Q: The target is stage III sporulation protein AH from Bacillales, possibly a single domain of it, and the binder is a nanobody.

Target sequence: MIFIEKDPQGKVYEQLIDLAFDICDEFHLVVRKDLGSTRKLQPVLKELEGSLKVMKKTNEWTGTILVGGQKAKVYYYHTDDYAREVVKKTANSLHSWLQPDLPEDLSFLKKGKPWLVNIAHEEESYIVTESEYLIGKIKEIEGLEISMES

Starting nanobody: QVQLVESGGGSVQAGGSLRLSCAASGYTFSPYGVGWFRQAPGKEREGVAALNTGDGTTYYADSVKGRFTVSLDNAKNTVYLQMNSLKPEDTALYYCAARERLSTYYGGLHLLGYWGQGTQVTVSA

How does this design sit on the target?

A: It has no reliably predicted position there. All the structures and binding effects discussed here come from computer prediction, not from laboratory measurement. Residues are numbered sequentially along each chain, without an antibody numbering scheme.

Q: What does His110Arg, in the nanobody's CDR3 loop, do?

A: The mutant ranks worse than the starting design. It replaces a compact ring with a long, positively charged side chain, but neither version settles convincingly on the target, so there are no contacts to explain the result. His110 stays.

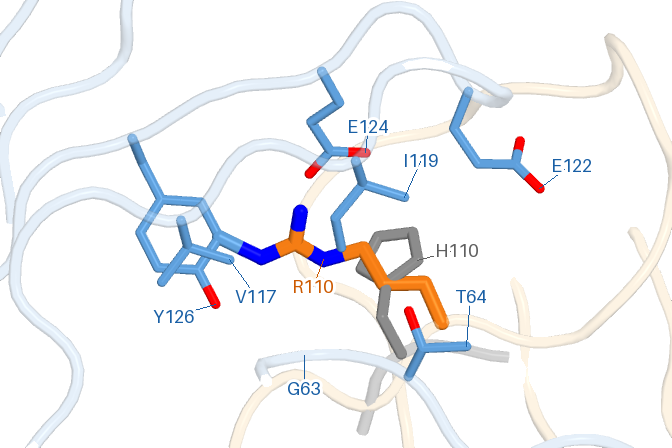
His110Arg, with the old side chain in gray, the new one in orange and target residues, including Thr64, Ile119 and Glu122, in blue. Here and below, any dashes link polar atoms that lie close in one sampled model; the discussion ignores those that don't recur across predictions.

Q: What about Gly108Glu and Leu111Tyr together, both in CDR3?

A: The modelled interface improves greatly, and this mutant becomes the current lead. The nanobody now takes a defined position. Its Glu108 forms a salt bridge with target Arg32, hydrogen-bonds to His121 and rests against Thr64. Its Tyr111 lies along target Gly63, Thr64 and Ile65, pairs backbone to backbone with Gly63, and hydrogen-bonds to Glu60 and, through its backbone, to Tyr126.

An acid facing an arginine and a broad ring with a polar tip both plausibly help anchor the loop. Because they arrive together, this mutant cannot divide the credit between them.

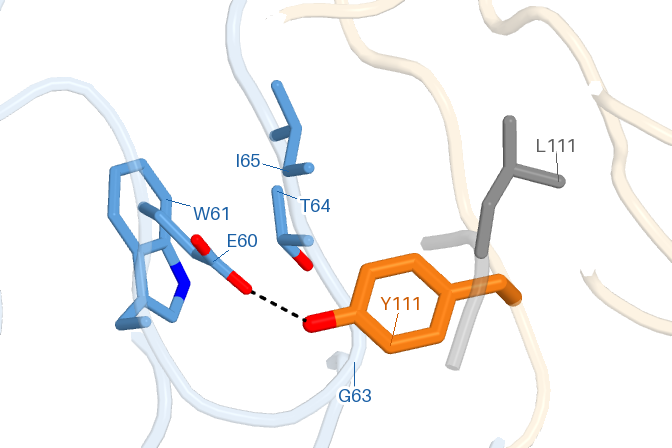
Leu111Tyr with target Glu60, Trp61, Gly63, Thr64 and Ile65.

Q: How does Tyr114Pro, at the end of CDR3, fare?

A: It ranks better and is carried forward. The tyrosine leans on target Met1, whereas the proline makes no lasting contact, so the contacts do not explain the gain. Proline restricts the backbone and may help hold the loop in a useful shape.

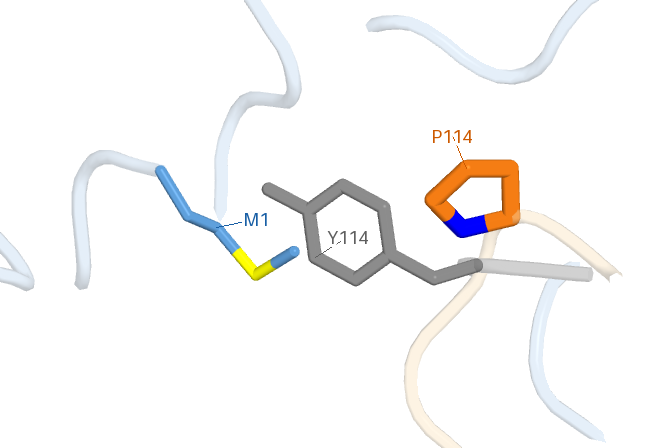
Tyr114Pro beside target Met1.

Q: And the CDR3 pair Tyr106Asp and His110Asn?

A: The pair is predicted to be tolerated, with essentially no change in rank, and the current lead stays. Tyr106 lies against target Leu35 and His121 and makes a backbone hydrogen bond to Arg32, while Asp106 only grazes Arg32. His110 touches target Thr64, Ile119 and Glu122, while Asn110 keeps Ile119 and hydrogen-bonds to Thr64.

Elsewhere, binder Tyr111 gains a hydrogen bond to the backbone of target Trp61, and binder Glu108 comes near the similarly charged target Glu122. Gains and losses may cancel, though neither mutation can be judged alone.

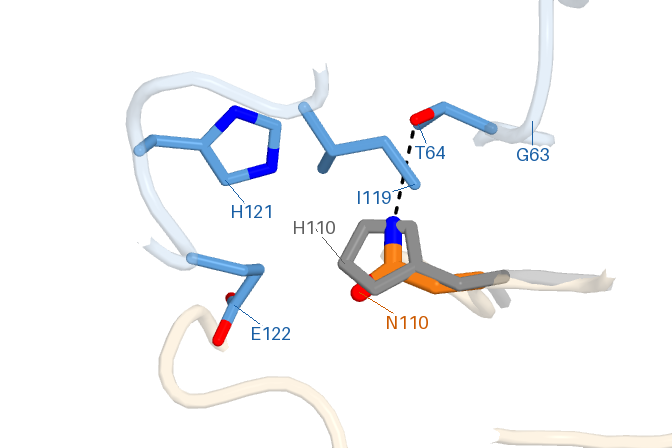
His110Asn with target Thr64, Ile119, His121 and Glu122.

Q: What happens with Tyr59Gln in CDR2?

A: The modelled interface deteriorates sharply. Tyr59 sits against target Val67, and glutamine has no stable contact with the target. Binder Tyr105 picks up target Glu104, and binder Glu108 meets Leu66, but these apparently cannot replace a ring covering a hydrophobic valine.

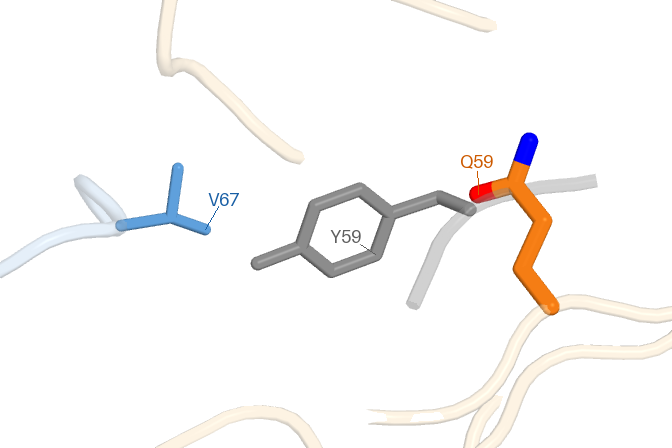
Tyr59Gln beside target Val67.

Q: Back in CDR3, what does Leu109Phe do?

A: It ranks worse. The backbone hydrogen bond with target Ile65 survives, but the side chain rests on Ile65 instead of Val67. Framework Glu44 loses touch with target Asn59, while binder Arg99 and Tyr105 gain contacts with target Glu124 and Glu104, respectively. The larger, rigid ring probably fits this hydrophobic patch less well than leucine.

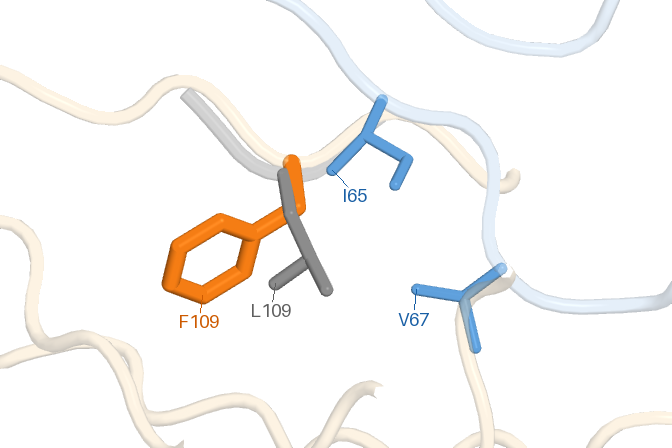
Leu109Phe with target Ile65 and Val67.

Q: What comes of reversing a CDR3 charge with Glu108Arg?

A: That is predicted to be highly damaging. Arginine still contacts target Thr64 and His121, and even forms salt bridges with target Glu104 and Asp105. However, the salt bridge to target Arg32 gives way to two positive charges close together. This suggests that complementing Arg32 matters more than reaching the nearby acids.

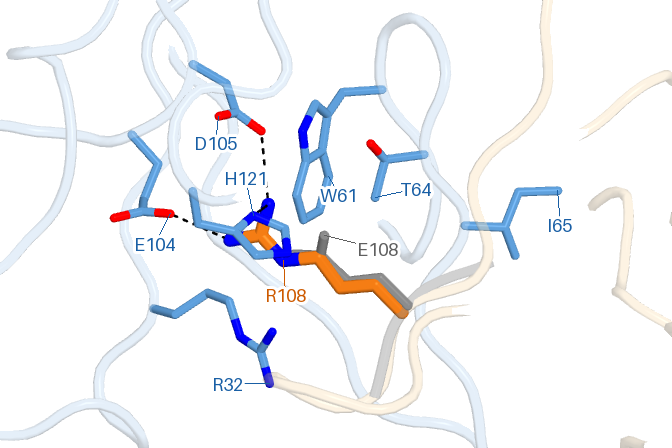
Glu108Arg among target Arg32, Thr64, Glu104, Asp105 and His121.

Q: How about His110Phe in the same loop?

A: This mutant ranks far worse than the current lead. Phenylalanine keeps histidine's contacts with target Thr64, Ile119 and Glu122 and adds His121. Other contacts appear too, including a salt bridge from binder Arg99 to target Glu124, so the contacts offer no clear reason for the drop. One possibility is that this partly polar site prefers a side chain able to hydrogen-bond, as histidine and asparagine are.

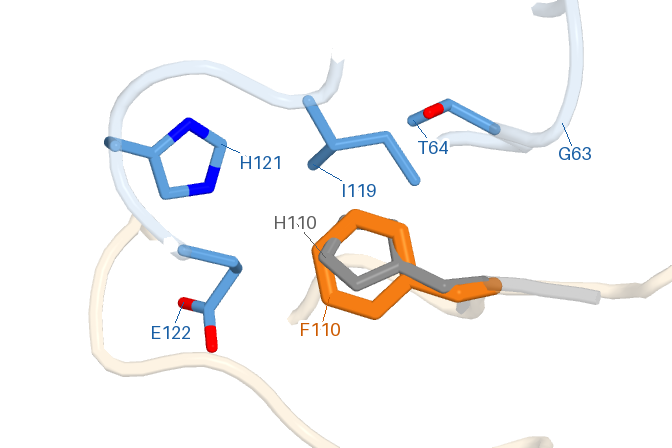
His110Phe with target Thr64, Ile119, His121 and Glu122.

Q: What about Glu108Gly, which restores the starting residue?

A: The modelled interface deteriorates, so Glu108 stays. Glycine only brushes target Ile65, Leu66 and Val67, and the links to Arg32, Thr64 and His121 disappear. A new hydrogen bond from binder Arg101 to the backbone of target Glu122 does not make up the difference. This reversal shows that the glutamate makes its own predicted contribution, although removing it costs less than reversing its charge.

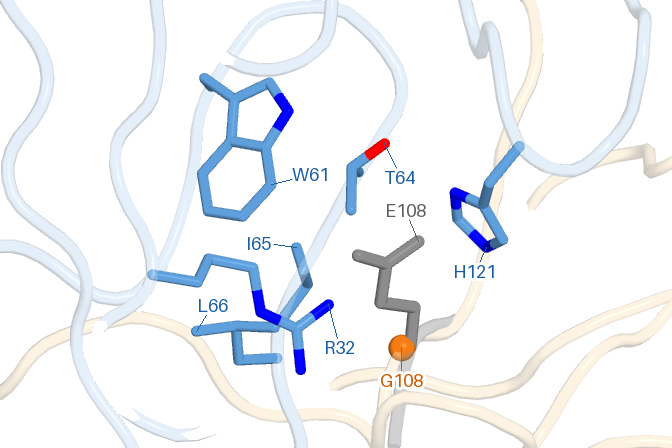
Glu108Gly with target Arg32, Thr64, Ile65, Leu66 and His121.

Q: How does Tyr59Ile do in CDR2?

A: It ranks much worse. Isoleucine still touches target Val67, as binder Ala50 now does too. But the framework loses contacts: Glu44 leaves target Asn59, and Arg45 gives up both its salt bridge to target Glu60 and its contact with Ile65. Hydrophobic contact with Val67 seems insufficient, and tyrosine's shape may help set how the whole nanobody sits.

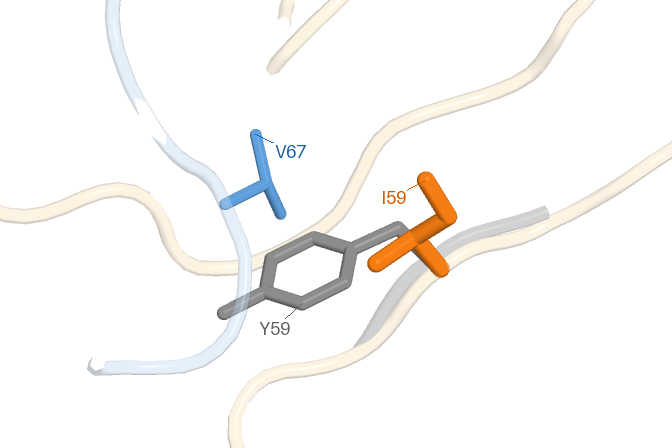
Tyr59Ile near target Val67, with the old binder laid onto the new pose.

Q: And Tyr111Arg in CDR3?

A: The mutation is predicted to be severely damaging. Arginine retains only the backbone pairing with target Gly63. The ring's packing along Gly63 to Ile65 is gone, as are the hydrogen bonds to target Glu60 and Tyr126. Binder Leu112 also loses target Met1, and binder Glu44 loses Asn59. A flexible, charged chain appears to be a poor substitute for a flat ring here, even with acids nearby.

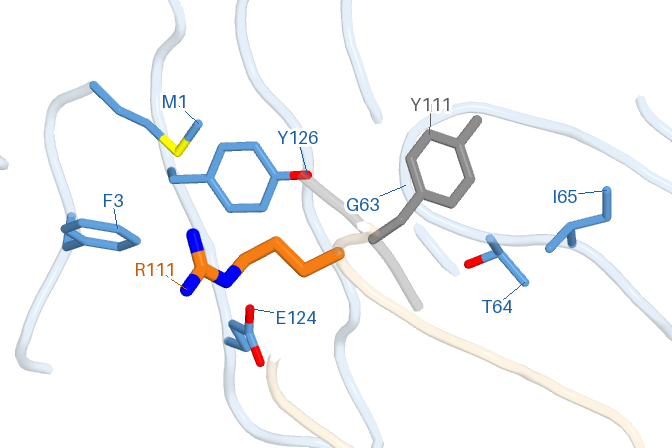
Tyr111Arg with target Gly63, Thr64, Ile65 and Tyr126.

Q: What is the effect of Leu109Ser, also in CDR3?

A: The modelled interface deteriorates greatly. Serine keeps the backbone hydrogen bond with target Ile65 but lacks leucine's contact with Val67, and binder Tyr59 comes off Val67 as well. Binder Tyr111 gains a hydrogen bond to the backbone of target Trp61. Taken with the phenylalanine result, this suggests that position 109 needs a hydrophobic side chain of about leucine's size.

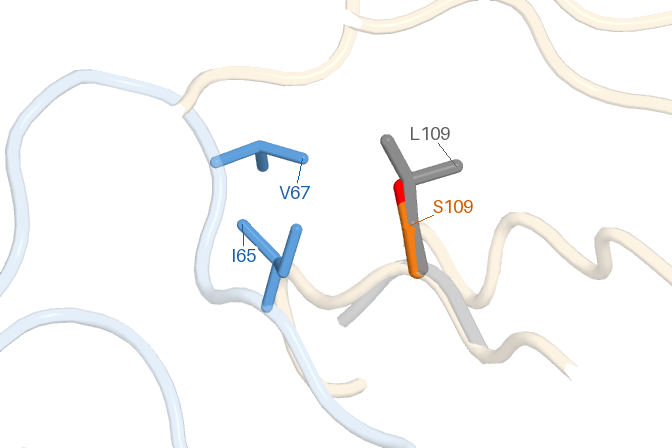
Leu109Ser with target Ile65 and Val67.

Q: What does Tyr32Lys do in the nanobody's CDR1?

A: It is predicted to be strongly advantageous, and the mutant becomes the current lead. Neither tyrosine nor lysine makes a persistent target contact, so the effect is presumably indirect. Binder Arg99 now lies against target Tyr126 and hydrogen-bonds to it. Framework Arg45 shifts its packing from target Ile65 to Glu60, and framework Glu44 releases target Thr58 and Asn59. The nanobody seems to settle differently, but the contacts do not show why lysine brings that about.

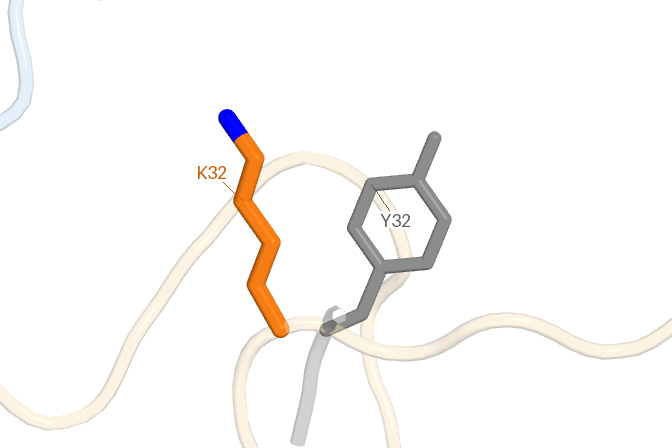
Tyr32Lys, with the old binder laid onto the new pose and no target residue close enough to draw.

Q: How does Gly107Arg in CDR3 compare?

A: It ranks far worse. The backbone hydrogen bond with target Val67 remains, and arginine adds a contact with target Gln70. Other CDR3 residues gain contacts with target Glu122, Leu66 and Val67. Yet those that came with Lys32 vanish: binder Arg99 leaves target Tyr126, and binder Arg45 no longer packs against Glu60. Glycine's small size or backbone freedom may be what permits that arrangement.

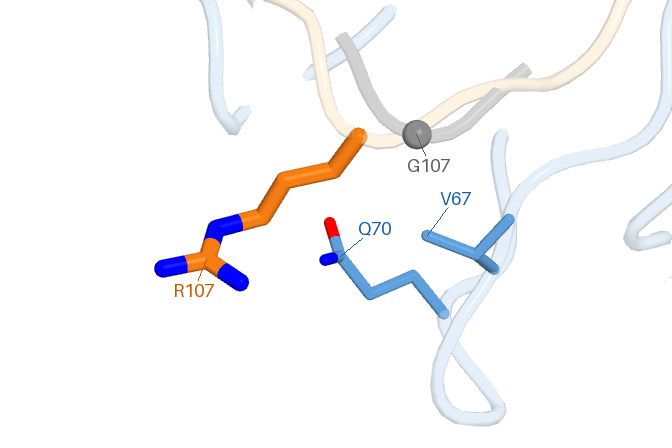
Gly107Arg with target Val67 and Gln70.

Q: What about Tyr59Trp in CDR2?

A: The modelled interface deteriorates substantially. Tryptophan touches target Val67 as tyrosine does, but binder Arg99 loses target Tyr126, and framework Glu44 and Arg45 return to their contacts from before Tyr32Lys. The bulkier ring may shift the nanobody. With glutamine and isoleucine also ranking far worse, the site appears sensitive to both size and shape.

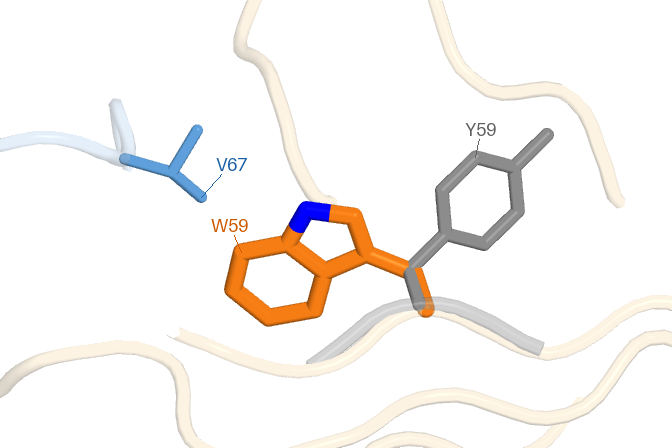
Tyr59Trp near target Val67, with the old binder laid onto the new pose.

Q: Which design is best overall?

A: The one carrying Tyr32Lys, Gly108Glu, Leu111Tyr and Tyr114Pro. It ranks far better than the start, and its interface is confidently predicted.

Its sequence is: QVQLVESGGGSVQAGGSLRLSCAASGYTFSPKGVGWFRQAPGKEREGVAALNTGDGTTYYADSVKGRFTVSLDNAKNTVYLQMNSLKPEDTALYYCAARERLSTYYGELHYLGPWGQGTQVTVSA

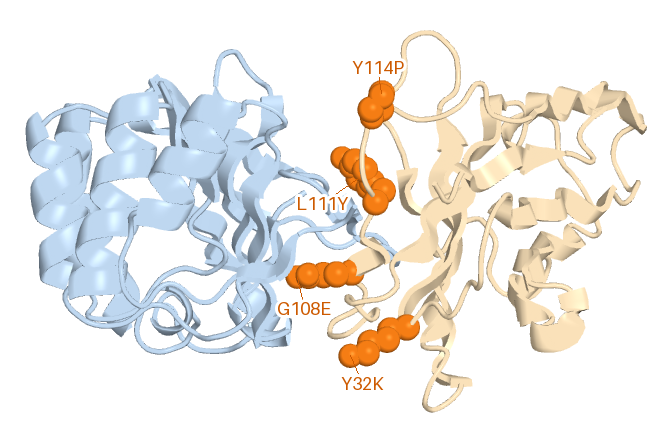
The whole final complex, with the target in pale blue, the binder in pale orange and the side chains that differ from the start as orange spheres.

Q: So what does this target want from a binder?

A: The predictions favor a CDR3 whose Gly107, Leu109 and Tyr111 pair backbone to backbone with target Val67, Ile65 and Gly63. Along that stretch they prefer glycine at 107, an acid at 108 facing target Arg32, a medium-sized hydrophobic residue at 109, a compact polar one at 110 and tyrosine at 111. Binder Tyr59 covers target Val67. Binder Arg45, Arg99 and Arg101 engage target Glu60, Tyr126 and Glu124, respectively, though their individual importance is untested. Away from direct contact, Lys32 and Pro114 are favored.

The predictions argue against arginine at 107, 108 or 111, serine at 109, phenylalanine at 109 or 110, and glutamine, isoleucine or tryptophan at 59. Several of these add contacts and still rank worse, so the predictions favor matching charge and shape over simply touching more of the target.